A phenylalanine in a surface loop marks this site on neutral protease 2 homolog UREG_02006 from Uncinocarpus reesii. The binder is a nanobody, numbered sequentially along its chain. All structures and outcomes here come from computation, and none from an assay.

Target sequence: TRIDGNSCRGNYGQLLSRALQGCSSYAGRAAQAASNGDAQKFQEYFKTNSPQVRQSVAARFQAIVQECSSASNGKTTYLCEDRFRFCQPGLIAYTIPTQSVVANCPSYWKLPPVVNRGLEPDHGYVVVHEFTHATSIFSPGTEDHGYGYEECRRLNAQQSLSNADNYSLFAAAVSRGA

Starting nanobody: QVQLVESGGGVVQPGRSLRLSCAASGFTGEILLMGWYRQAPGKQRELVARINLILDEINYADSVKGRFTISRDNSKNTMYLQMNSLKPEDTAVYYCAALAYANKWGLREYWGQGTQVTVSS

That phenylalanine is target F86, and all three binder loops, CDR1 to CDR3, reach it. Each variant is built on, and compared with, the best design so far, called the template.

## Position 109

Q: What does E109->F do in the binder's CDR3?

A: Predicted affinity decreases sharply, so the template stays. The glutamate rests against target P97 and T98 and hydrogen-bonds to T98. Phenylalanine's side chain cannot make that bond and adds bulk. Either could be the cause, but the variant cannot be placed reliably on the target.

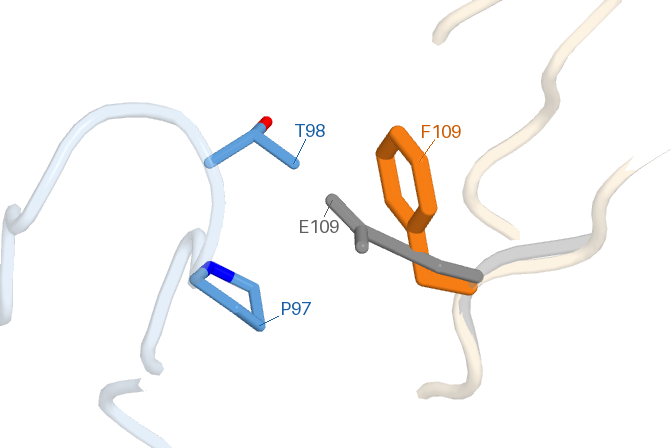
E109->F beside target P97 and T98, with the old side chain gray, the new one orange and target residues blue. These views use one predicted model apiece and draw its polar contacts as dashes; the text goes by what most predictions agree on, which may be fewer bonds.

## Position 34

Q: How does M34->E in CDR1 fare?

A: It underperforms in silico and is dropped. Neither residue keeps contact with the target. Elsewhere, binder Y101 and W105 gain contacts with target Q88, while binder L33 and R50 stop packing against target I96 and Q99, respectively. This position usually points into a nanobody's core, where a charge may disturb the fold.

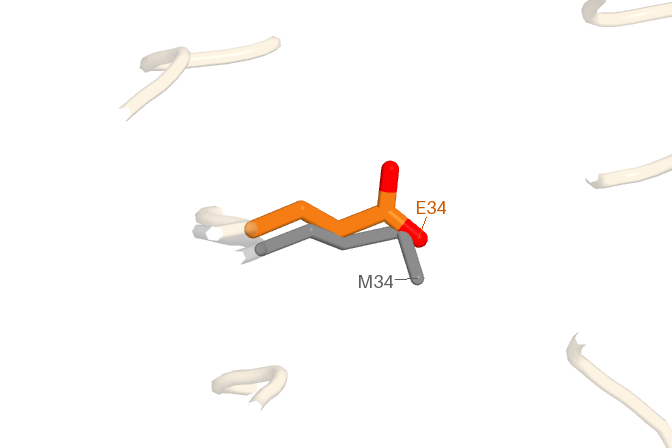
M34->E, with no target residue close enough to draw.

## Position 54

Q: What follows from I54->Q in CDR2?

A: Predicted affinity is about the same, and isoleucine stays. Glutamine lies against target F86 as isoleucine does, suggesting that a flexible polar side chain fits here. Other contacts are both gained and lost.

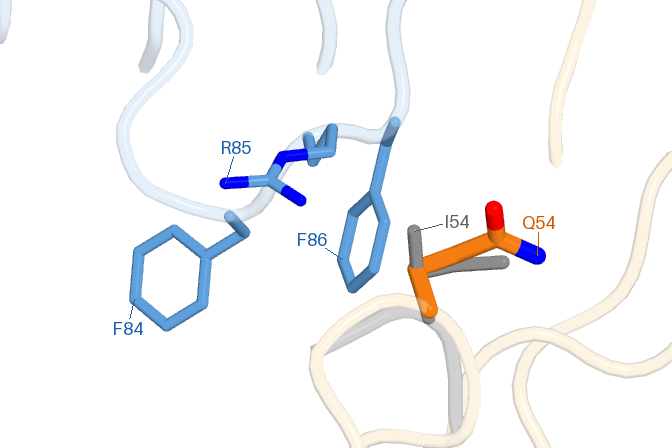
I54->Q beside target F84, R85 and F86.

## Position 105

Q: Does W105->M in CDR3 change the outcome?

A: The modelled interaction holds steady, and the template is unchanged. Tryptophan covers target P89, G90 and Y147, and its backbone hydrogen-bonds to Y147. Methionine touches target Q88 instead, while binder K104 now meets target Y147 and E151, perhaps compensating.

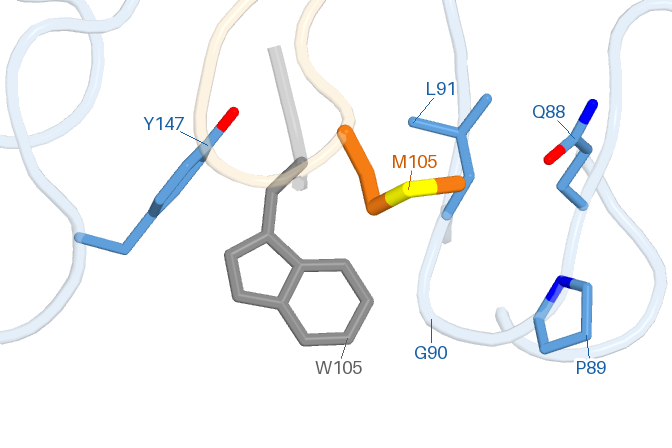
W105->M with target Q88, P89, G90, L91 and Y147.

## Position 54 again

Q: What about I54->Y in CDR2?

A: The modelled interaction gets much weaker, and the substitution is discarded. Isoleucine sits against target F86, whereas the tyrosine variant has no dependable placement. Since glutamine is tolerated, the likelier problem is the large, rigid ring rather than polarity.

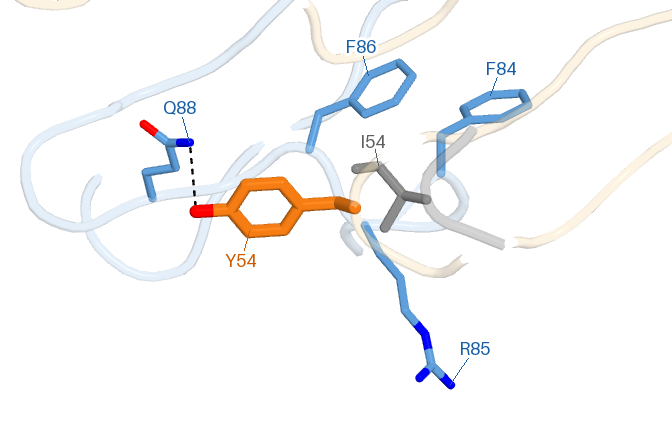
I54->Y with target F84, R85, F86 and Q88.

## Positions 101, 107 and 109

Q: What happens when CDR3 takes Y101->L, L107->E and E109->T together?

A: The variant underperforms badly in silico and is not kept. In the template, Y101 hydrogen-bonds to the backbone of target F86, L107 touches target Y94, and E109 bonds to target T98. Removing a hydroxyl, charging a hydrophobic contact and shortening a polar side chain could each cost something, but the new arrangement is uncertain and the effects cannot be separated.

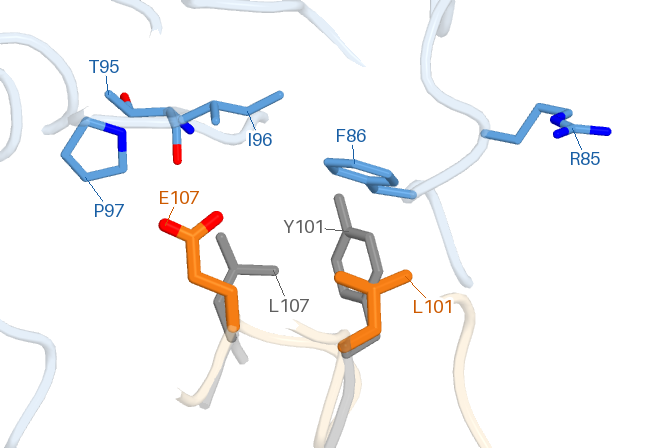
Y101->L and L107->E, with the old binder laid onto the new pose, near target R85, F86, T95, I96 and P97.

## Position 30

Q: How does the charge reversal E30->R in CDR1 fare?

A: It performs comparably in silico, and the template stays. Glutamate's hydrogen bond to target Q88 disappears, and arginine finds no lasting partner. That bond seems dispensable, although the backbone of binder K104 now bonds to Q88 and may stand in for it.

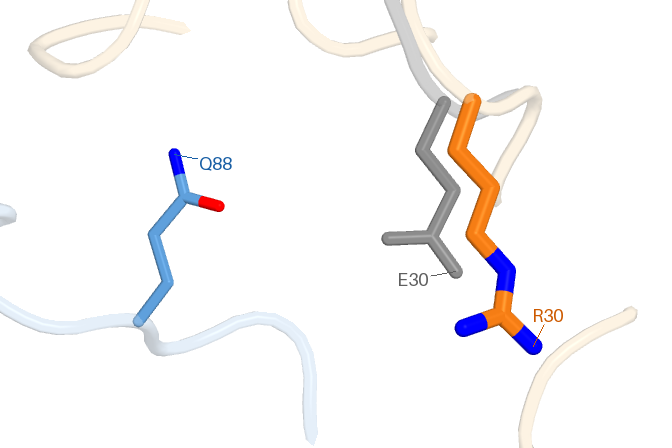
E30->R beside target Q88.

## Position 105 again

Q: What does W105->R do in CDR3?

A: Predicted affinity increases, and this variant becomes the template. Arginine gives up target P89 and G90 but preserves the packing and backbone hydrogen bond with Y147. It also forms a salt bridge with target E151. Uncharged methionine brings no gain here, so the charge pairing is the probable reason.

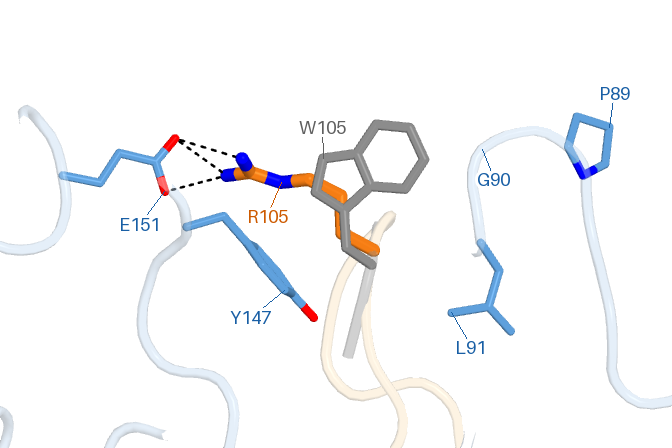
W105->R with target P89, G90, L91, Y147 and E151.

## Position 104

Q: What is the effect of K104->L in CDR3?

A: The modelled interaction gets weaker, so the template keeps lysine. Neither side chain engages the target consistently. Binder L33 and L107 actually gain contacts with target I96 and F86, respectively, so the contacts do not explain the decline.

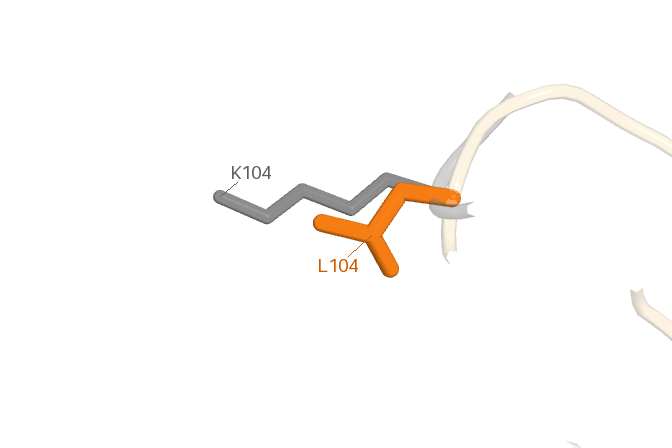
K104->L, with no target residue near enough to show.

## Positions 29, 54 and 104

Q: How do G29->S in CDR1, I54->V in CDR2 and K104->L in CDR3 work together?

A: They outperform the template in silico, and all three carry forward. Valine retains the contact with target F86 and adds R85, while positions 29 and 104 still lack a regular partner. Binder L33 regains target I96, and framework L47 meets target Q99. K104->L alone is unfavorable, so the gain presumably comes from the other substitutions or from the combination.

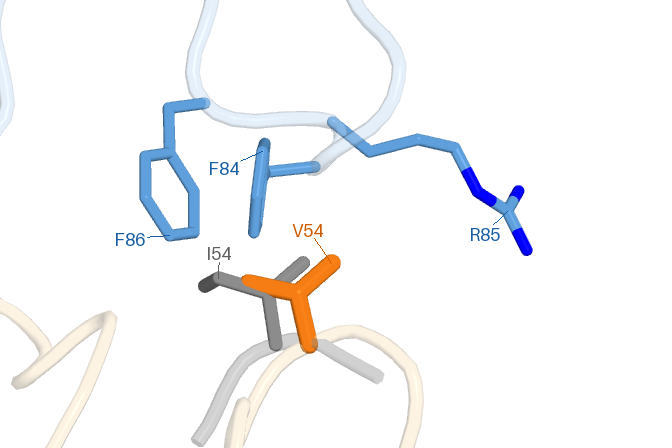
I54->V beside target F84, R85 and F86.

## Positions 55, 99 and 105

Q: What comes of L55->M in CDR2 with L99->F and R105->G in CDR3?

A: Predicted affinity decreases steeply, and the template stands. Its L55 lies against target F84 and R85, L99 meets target F86, and R105 pairs with target E151. Glycine cannot form that salt bridge, and phenylalanine may crowd F86. With no trustworthy model of the complex, these remain possibilities.

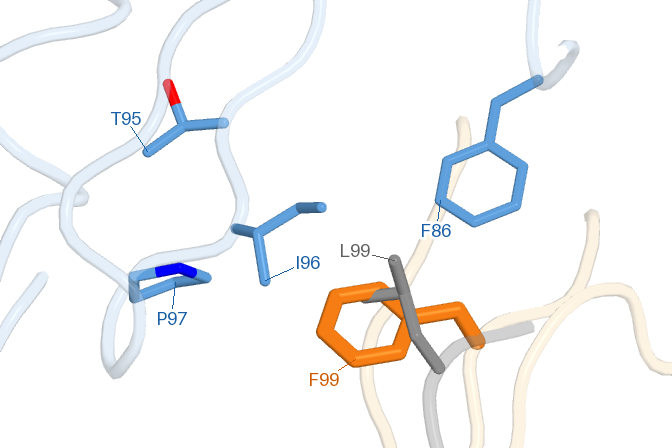
L99->F with target F86, T95, I96 and P97.

## Positions 32, 99 and 101

Q: What if L32->V in CDR1 accompanies L99->Y and Y101->V in CDR3?

A: The modelled interaction gets far weaker, and none is kept. All three template residues contact target F86, the leucines by packing and the tyrosine through a hydrogen bond to its backbone. Resizing them together probably spoils that fit, though the variant's position on the target is unresolved.

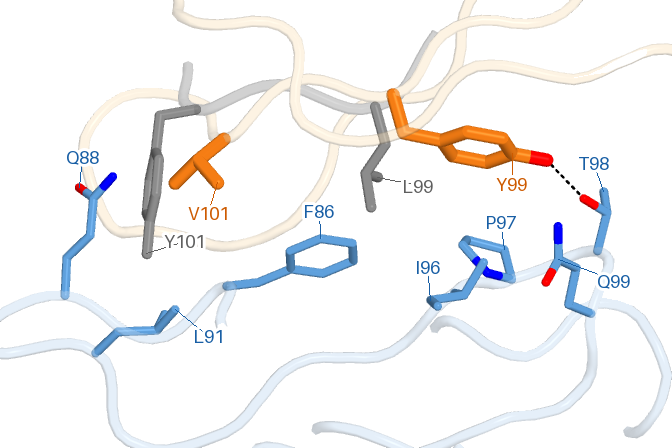
Y101->V and L99->Y with target F86, Q88, L91 and I96 to Q99.

## Position 106

Q: How does G106->S in CDR3 fare?

A: Predicted affinity is essentially unchanged, and glycine stays. Glycine only grazes target L91, D144 and Y147, while serine settles against D144 and Y147. Other contacts appear too, but binder Y101 loses target L91. Extra contact need not mean a better prediction.

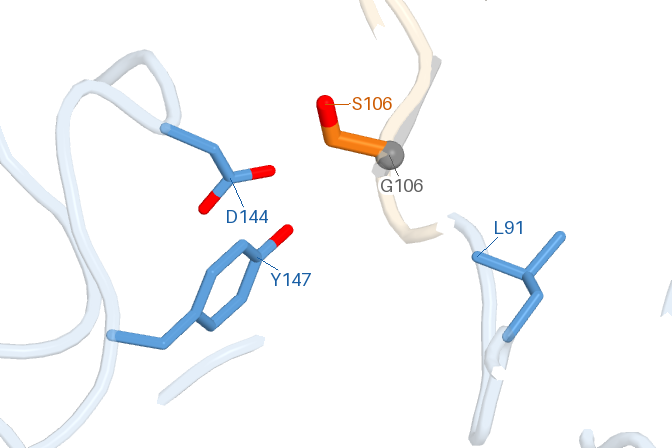
G106->S beside target L91, D144 and Y147.

## Position 30 again

Q: What does E30->P do in CDR1?

A: The modelled interaction gets stronger, and proline enters the template. In this background, neither glutamate nor proline holds a contact with the target, though binder E109 gains a hydrogen bond to the backbone of target T98. Proline restricts backbone motion and may steady CDR1, an inference the contacts cannot confirm.

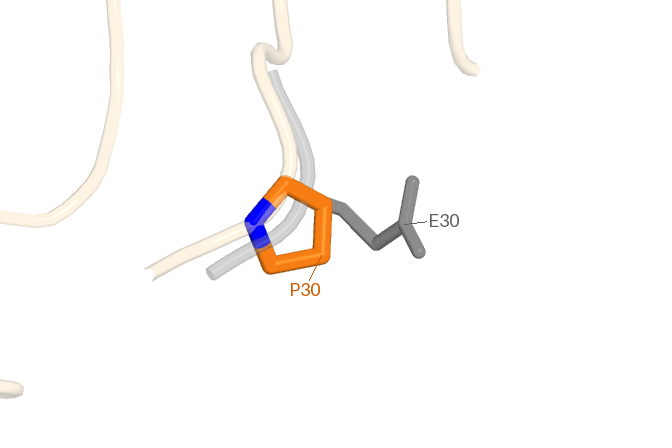
E30->P, with no target residue within drawing range.

## Positions 32, 99 and 101 again

Q: What results from L32->Y in CDR1 with L99->T and Y101->N in CDR3?

A: The variant underperforms by a wide margin in silico and is set aside. The template's leucines flank target F86, with L99 also reaching target I96, while Y101 bonds to the F86 backbone and leans on target Q88 and L91. No convincing complex emerges for the variant. Added bulk at 32 and smaller polar residues at 99 and 101 may undo this packing.

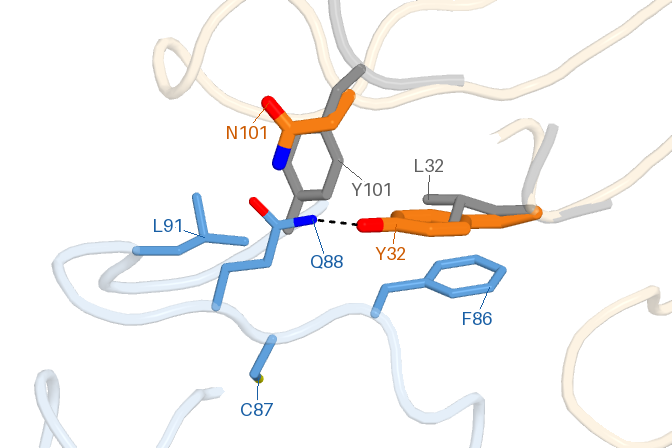
Y101->N and L32->Y with target F86, C87, Q88 and L91.

## What this target wants

The best design carries G29->S, E30->P, I54->V, K104->L and W105->R. It far outperforms the start in silico, and its interface is confidently predicted.

Final nanobody: QVQLVESGGGVVQPGRSLRLSCAASGFTSPILLMGWYRQAPGKQRELVARINLVLDEINYADSVKGRFTISRDNSKNTMYLQMNSLKPEDTAVYYCAALAYANLRGLREYWGQGTQVTVSS

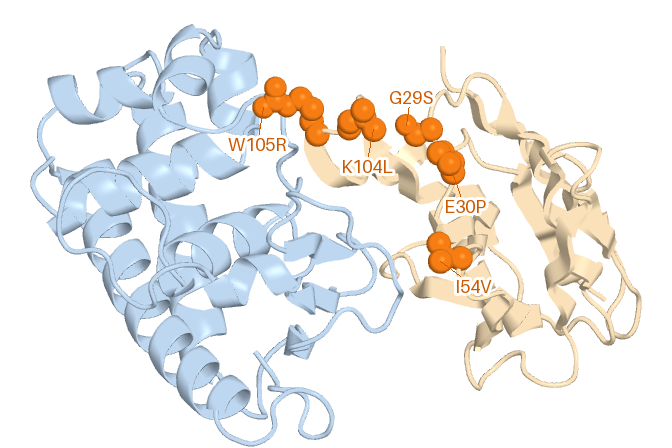
The final complex, with the target pale blue, the binder pale orange and side chains that differ from the start as orange spheres.

The predictions favor aliphatic side chains around target F86, supplied by binder L32, L33, V54, L99 and L107, with L55 against target F84 and R85. Binder N52 and Y101 add hydrogen bonds to that loop's backbone. Support for keeping L32, L55, L99, Y101 and L107 comes from combined substitutions, so their individual importance is uncertain.

Farther out, the predictions favor polar partners: binder Y37, R50 and E109 for target T98 and Q99, and arginines at 105 and 108 for target E151 and E143. Proline at binder position 30 appears to help indirectly.

They disfavor an aromatic ring at binder position 54 or 109, a negative charge at 34, K104->L on its own, and replacing several of the side chains around target F86 at once.